Our target is virion protein 6 from Enterococcus phage phiEF24C, or possibly one domain of it. The site we are looking at is made largely of helices and loops, with a few strand residues, and it mixes hydrophobic and polar side chains.

Here is the target sequence: MNYPKREKVVEVSLASGTYSVFPRRLGVTTNDAMSIVNGAMKGAELPMIPVHKLADRDSELTYVNAFQIQTATENIVDVPERITSLYTKPEDETPEDEEVRLGTINNYFSLR

We start from this antibody Fv: VH: EVQLVQSGAEVKKPGSSVKVSCKASGYTYSYYFIHWVRQAPGQGLEWIGEIFFFTGSKKYNQKFKDRATLTVDKSTSTAYMELSSLRSEDTAVYYCARSELFIEGKPFGVWGQGTLVTVSS VL: DIQMTQSPSSVSASVGDRVTITCKASQSISDYLAWYQQKPGKSPKLLIYKAGTLQSGVPSRFSDSGSGTDFTLTISSLQPEDFATYFCQQTYDLPYTFGGGTKVEIK

Computed backbone of the complex, before any changes:
Amino acid sequence: MNYPKREKVVEVSLASGTYSVFPRRLGVTTNDAMSIVNGAMKGAELPMIPVHKLADRDSELTYVNAFQIQTATENIVDVPERITSLYTKPEDETPEDEEVRLGTINNYFSLR
Amino acid sequence: EVQLVQSGAEVKKPGSSVKVSCKASGYTYSYYFIHWVRQAPGQGLEWIGEIFFFTGSKKYNQKFKDRATLTVDKSTSTAYMELSSLRSEDTAVYYCARSELFIEGKPFGVWGQGTLVTVSS
Amino acid sequence: DIQMTQSPSSVSASVGDRVTITCKASQSISDYLAWYQQKPGKSPKLLIYKAGTLQSGVPSRFSDSGSGTDFTLTISSLQPEDFATYFCQQTYDLPYTFGGGTKVEIK
């Protein structure tokens, strides 16, 4: 089974730092995510966007004012080692342990 | 506050197509999905697909990917579902439902009233 | 596809009873589960989503518990307006799937 080692994000830069929008977690394409951010920056919709503080989709969400975004770029980030280390099946793995391992991987990549 | 209003009941012959509309009324905030779900008489609910209203990006249940077409018209705040090559098994109430992009869990918080599609020869 | 199995298929109960409905997923869906109520001739109505979050306007007698594969909807004191069919739904993976439903009937 081929699990990804990197994934596409939309990085938004503010004076406070760089934040990430994960298109797959939102259930949209990368192009959709860019369109959302760009529309919010232009005042087409409500300007508060939930973003992740780190390039890790399990990191803390915060809301940013899209009018304060300086740049929005597509980027590719590494999947965290805590997830990629699970891609290798351990020797003598029990069915229960396999369910936990695969469930952890799938939860990280869930389509929402 | 937000309501989804669907087009009226349809009677169709096998082999034909049907196009059901779903119009959003009330405050429009375009970062939402419109889902299509059907319910055959006395049966459970079956998800057909979704469309992201803002961009028109769509995803389908593989069972329907060859026959279903989802579209949106932003100028009228209306979503459409077209189902082709109709069979008697497609007789059902077809619902549209809305989920918000930024609400985790993607719950279907608003539903249309349903559109009965009857396919008979 | 992730299969959602509800039990029981029907429940006969009286006003004031505690009613419990279960929903089992064929694989872990984390906490991406929603509960809907449907009355005859009406569209479904969202009750609960994402690990016990109660939808606005839904009475507090409705609650749920569970994560992973096993989930439970509880109506703590059944009211006359609660006689309906209840569906669970997973939104963890495509296609989104619903349970077969549980009909709550007057005893």

Antibody residues carry H: for the heavy chain or L: for the light chain and are numbered sequentially along each; residues without a prefix belong to the target. Every structure and binding effect here is computed, and none is measured.

Each trial makes one or more replacements in the parent sequence, the best design so far. The starting antibody cannot be placed on the target with confidence, so we begin with only side-chain chemistry to guide us.

## Trial 1: Serine to histidine

We begin in CDR-H1 with H:S30H, and predicted affinity is essentially unchanged. A small hydroxyl side chain becomes an imidazole ring, but neither version has a reliable pose to interpret. We keep the serine.

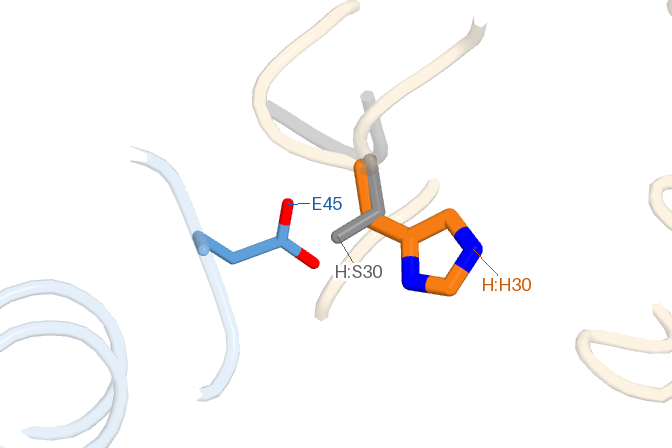
H:S30H is shown with Glu45, with the old side chain in gray, the new one in orange and the target in blue. Here and below, any dashes link polar atoms that lie close in one sampled model; the text follows the consensus of the predictions, so the two can differ.

## Trial 2: Tyrosine to histidine

One position along, H:Y31H lowers predicted affinity, so the tyrosine stays. Histidine is smaller and more polar, which suggests that this position prefers a broad aromatic surface, though we have no dependable contacts to confirm it.

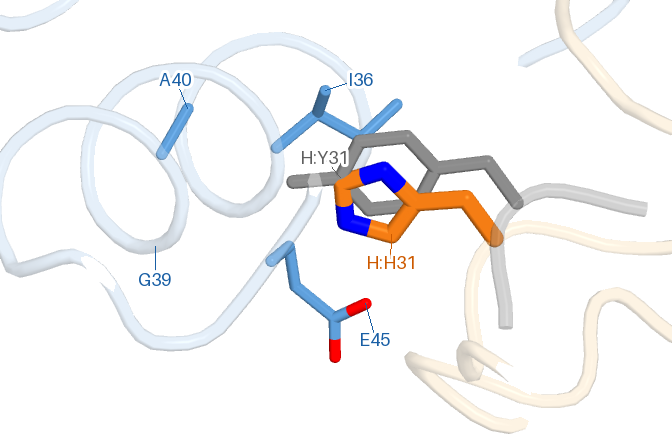
H:Y31H is shown with target Ile36, Gly39, Ala40 and Glu45.

## Trial 3: Three loops at once

Combining H:S30R, H:F102L and L:Y92H gives a design predicted to bind worse. It gains a positive charge, loses a ring in CDR-H3 and shrinks another in CDR-L3. We cannot separate these effects, and we keep none of the replacements.

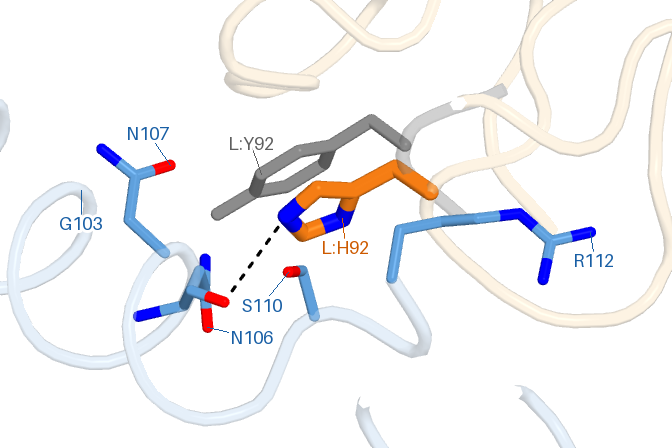
L:Y92H appears with target Asn106, Asn107, Ser110 and Arg112.

## Trial 4: Shifting the charge

With H:S30K, H:E50Q and H:T55N, predicted affinity decreases. Adding a lysine and neutralizing a glutamate make the heavy chain more positive, but without a trustworthy pose we cannot blame charge over the lost threonine. The parent sequence stands.

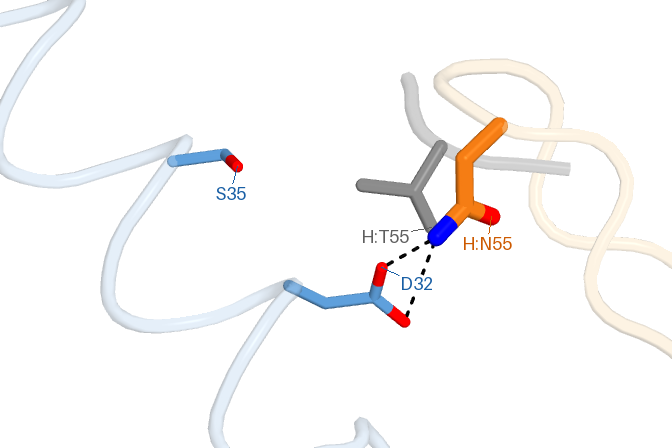
H:T55N appears with target Asp32 and Ser35.

## Trial 5: Arginine in CDR-H2

Together, H:F52R, L:S30T and L:Y96L are expected to reduce affinity and are dropped. Two aromatic rings disappear, one in exchange for a charge, so lost packing surface is a plausible cause.

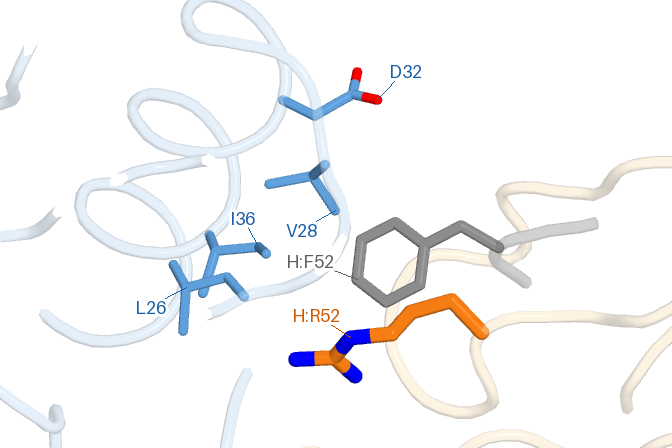
H:F52R is drawn with target Leu26, Val28, Asp32 and Ile36.

## Trial 6: A charge reversal

Next come H:S57N, H:K58E and H:L101V, and predicted affinity stays about level. Reversing a CDR-H2 charge while shortening a CDR-H3 side chain seems tolerated, but gives us no reason to change the parent sequence.

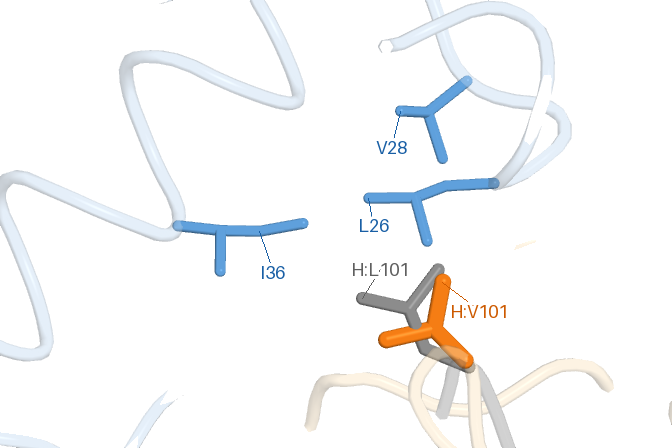
H:L101V is drawn with target Leu26, Val28 and Ile36.

## Trial 7: Redistributing rings

For H:Y29H, H:T55Y and H:F102W, predicted affinity is lower, and we discard the set. Two positions grow bulkier and might be hard to accommodate, although no reliable structure shows a clash.

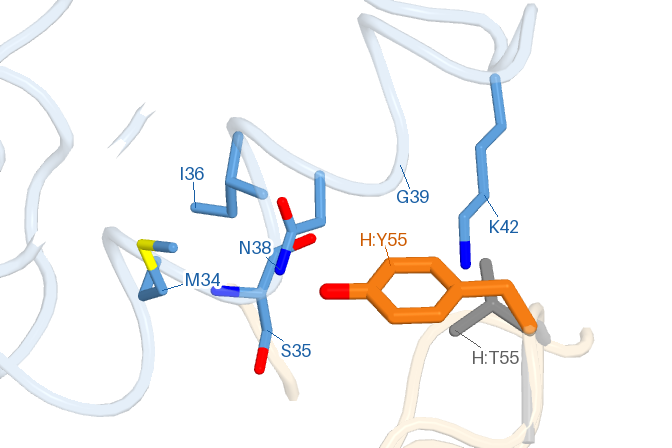
H:T55Y is shown with target Met34, Ser35, Asn38 and Lys42, with the old binder laid onto the new pose.

## Trial 8: Methionine and valine

The pair H:L101M and L:D93V is predicted to bind about as well as the parent sequence, which we retain. As with valine earlier, heavy-chain position 101 appears to accept another hydrophobic side chain.

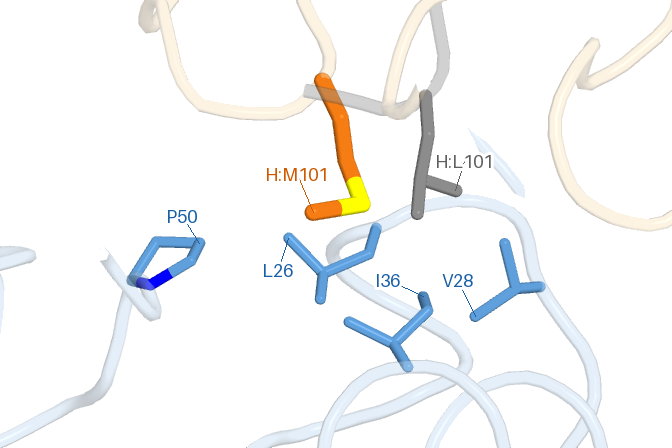
H:L101M appears with target Leu26, Val28, Ile36 and Pro50.

## Trial 9: An amide and an acid

When we make H:Y31N and H:T55E, predicted affinity decreases, so neither is kept. Asparagine, like histidine, offers less surface than H:Tyr31, but the new glutamate could also be responsible.

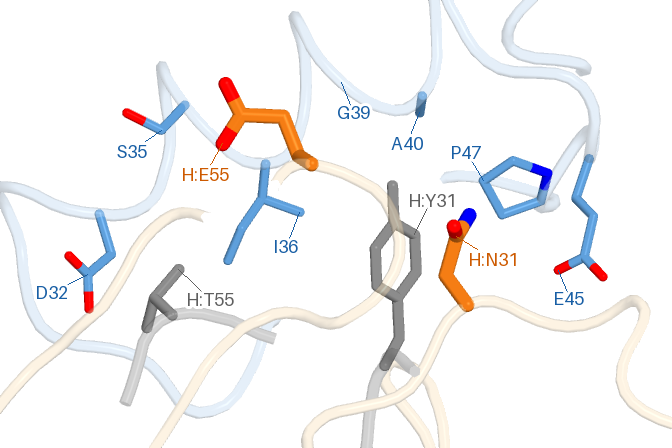
H:Y31N and H:T55E appear with target Asp32, Ser35, Ile36, Ala40 and Glu45.

## Trial 10: CDR-H3 and CDR-L1

A design carrying H:L101I, H:F102Q and L:Y32W is predicted to bind worse and is set aside. Again a loss accompanies the removal of H:Phe102, hinting that its ring matters, though other replacements cloud the comparison.

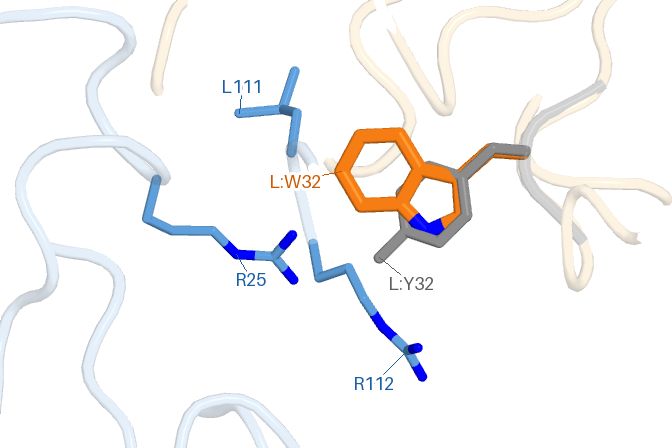
L:Y32W is shown with target Arg25, Leu111 and Arg112, with the old binder overlaid on the new pose.

## Trial 11: Phenylalanine to histidine

On its own, H:F33H is expected to reduce affinity. The side chain remains aromatic but becomes smaller and more polar, so we infer a preference for a nonpolar ring and keep phenylalanine.

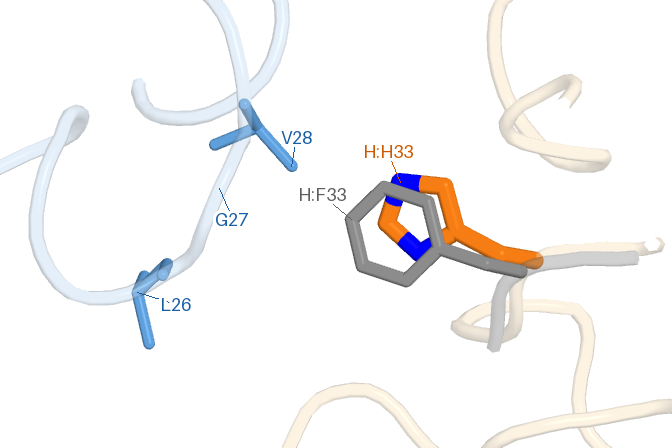
H:F33H is drawn with target Leu26, Gly27 and Val28.

## Trial 12: Three hydrophobic positions

Now take H:F33N, H:F102V and L:I29D: predicted affinity is lower, and the parent sequence stays. Losing both phenylalanines fits our earlier suspicions. The aspartate might also unsettle CDR-L1, where this position often points inward.

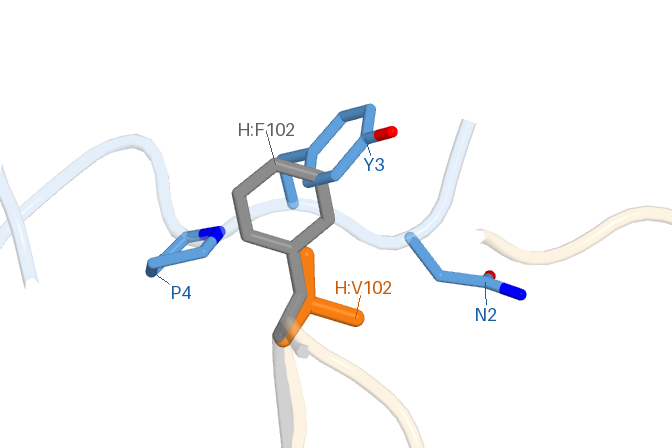
H:F102V is shown with target Asn2, Tyr3 and Pro4, with the old binder superimposed on the new pose.

## Trial 13: The light chain alone

The replacements L:S30D, L:T91S and L:D93Y leave predicted affinity much the same and are not carried forward. In effect, a negative charge moves from CDR-L3 to CDR-L1, and the pose remains too uncertain to explain the tolerance.

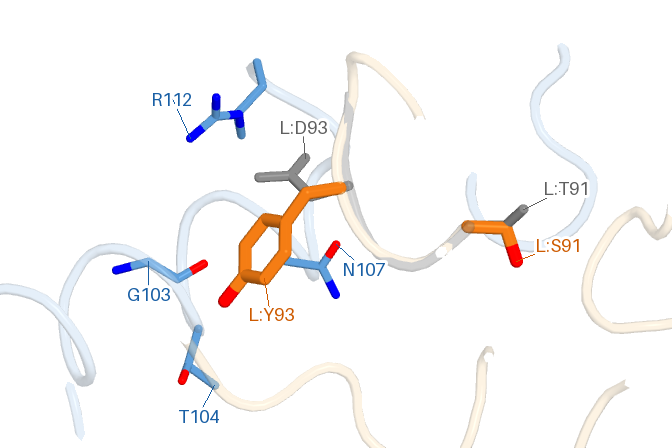
L:D93Y and L:T91S appear with target Gly103, Thr104, Asn107 and Arg112, with the old binder laid onto the new pose.

## Trial 14: Smaller side chains

With H:K59N, H:F102L and L:Y96V, predicted affinity is probably lower. Trimming two rings and a lysine may cost useful surface, but both the outcome and its explanation are tentative. We stay with the parent sequence.

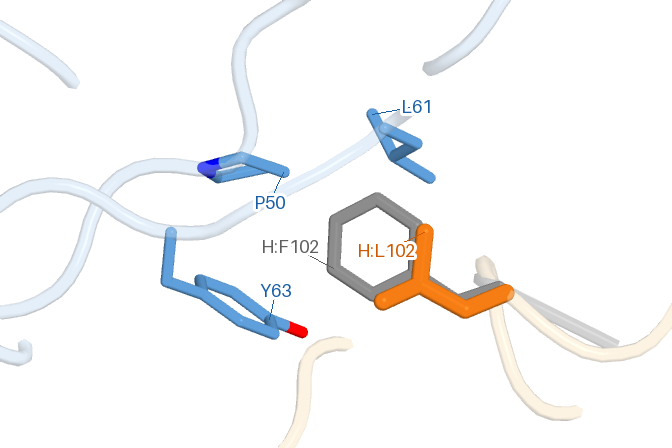
H:F102L appears with target Pro50, Leu61 and Tyr63, with the old binder overlaid on the new pose.

## Trial 15: Three tyrosines

Here we make H:Y29R, H:Y31W and L:Y92T, and predicted affinity is far higher. All three enter the parent sequence, and we now have a pose to read.

H:Trp31 rests against Ile36, Ala40, Glu45 and Ile49, while H:Arg29 lies along Glu45 and Leu46. In the light chain, L:Thr92 forms a backbone-to-backbone hydrogen bond with Leu111, so any help from its side chain may be indirect.

Tryptophan's broad ring plausibly suits that mostly nonpolar patch, which fits the losses with histidine and asparagine. Still, the replacements arrive together and the old tyrosines have no reliable contacts to compare, so none gets sole credit.

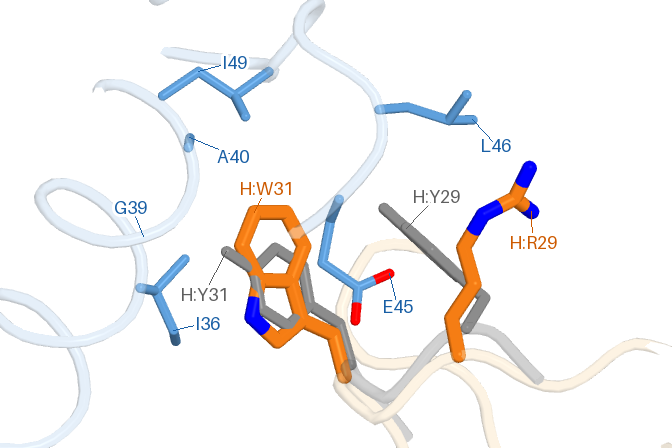
H:Y31W and H:Y29R are drawn with target Ile36, Ala40, Glu45, Leu46 and Ile49.

## Trial 16: Removing a hydroxyl

The single replacement L:Y96F slightly increases predicted affinity, and we carry it forward. Both rings only graze Leu111, so the contacts do not explain the gain. Perhaps a ring without a hydroxyl sits more comfortably beside leucine.

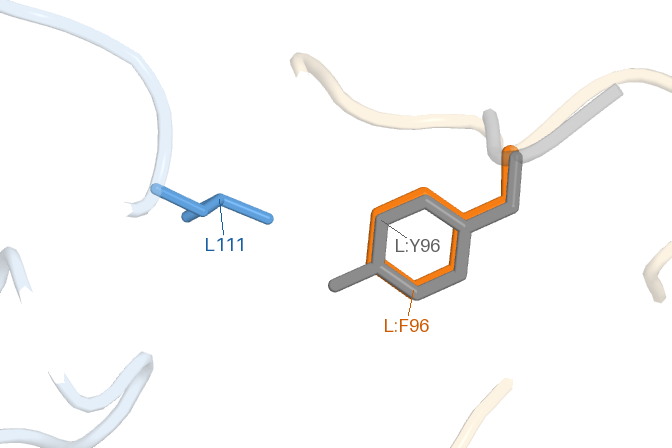
L:Y96F is shown with target Leu111.

## Trial 17: Glutamine and serine

With L:Y32Q and L:D93S, the antibody is predicted to bind better, and both join the parent sequence. L:Tyr32 both packs against Arg112 and hydrogen-bonds to it. Glutamine keeps the packing but bonds to the backbone of Leu111 instead. L:Ser93 brushes Leu111, whereas the aspartate has no consistent contact, and elsewhere H:Glu104 gains packing against Arg112.

A flexible amide may reach this loop's backbone more easily than a rigid ring, though we cannot divide the benefit between the two replacements.

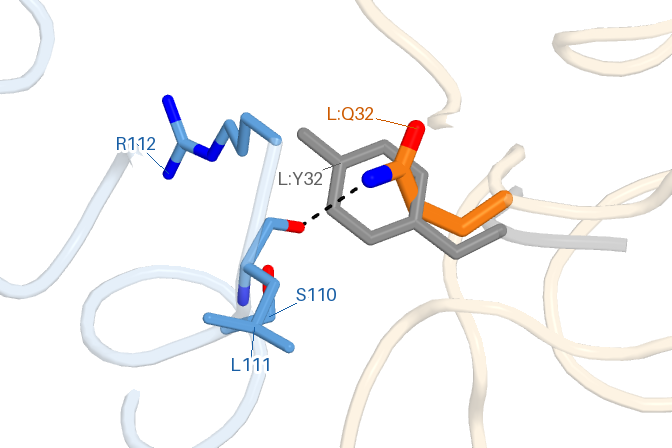
L:Y32Q is shown with target Ser110, Leu111 and Arg112.

## What this target wants

The best design carries H:Y29R, H:Y31W, L:Y32Q, L:Y92T, L:D93S and L:Y96F. It has a confidently modelled interface and is predicted to bind far better than the start.

Here is its sequence: VH: EVQLVQSGAEVKKPGSSVKVSCKASGYTRSWYFIHWVRQAPGQGLEWIGEIFFFTGSKKYNQKFKDRATLTVDKSTSTAYMELSSLRSEDTAVYYCARSELFIEGKPFGVWGQGTLVTVSS VL: DIQMTQSPSSVSASVGDRVTITCKASQSISDQLAWYQQKPGKSPKLLIYKAGTLQSGVPSRFSDSGSGTDFTLTISSLQPEDFATYFCQQTTSLPFTFGGGTKVEIK

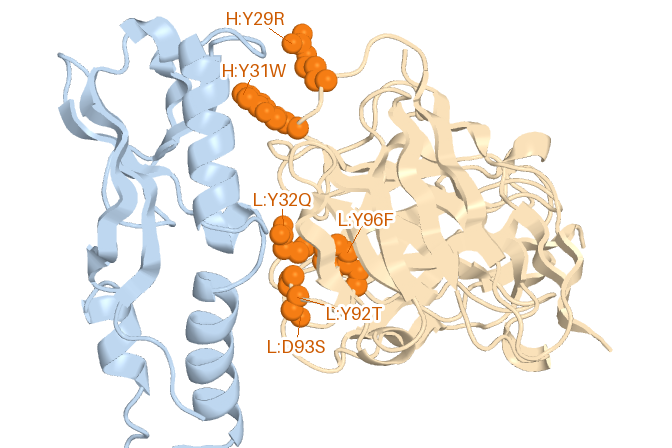
The whole complex shows the target in pale blue, the binder in pale orange and the side chains that differ from the start as orange spheres.

The predictions favor a hydrophobic core supplied by the heavy chain. H:Trp31 covers the patch around Ile36 and Ile49, H:Phe33 meets Gly27 and Val28, and H:Phe102 meets Leu26 and Pro50. H:Phe52, H:Phe54 and H:Leu101 all converge on Ile36.

Around that core, they favor polar partners. H:Ser30 hydrogen-bonds to Glu45, H:Thr55 and H:Ser57 do so to Asp32, and H:Glu104 forms a salt bridge with Arg25. Long side chains add packing, with H:Arg29 against Leu46 and H:Lys106 against Leu111.

On the light chain, they favor holding the target's loop at Leu111 in two ways. L:Gln32 and L:Thr92 hydrogen-bond to its backbone, while nonpolar L:Leu94 and, in this final model, L:Phe96 pack against it.

The clearest thing to avoid is a smaller, more polar residue at heavy-chain position 31 or 33, where single replacements lower predicted affinity. Replacing H:Phe102 or H:Thr55 also looks unfavorable, though that evidence comes only from combinations. Overall, the predictions favor broad rings over the nonpolar patches, small hydroxyls beside the target's acids, and neutral hydrogen-bonding residues along the Leu111 backbone.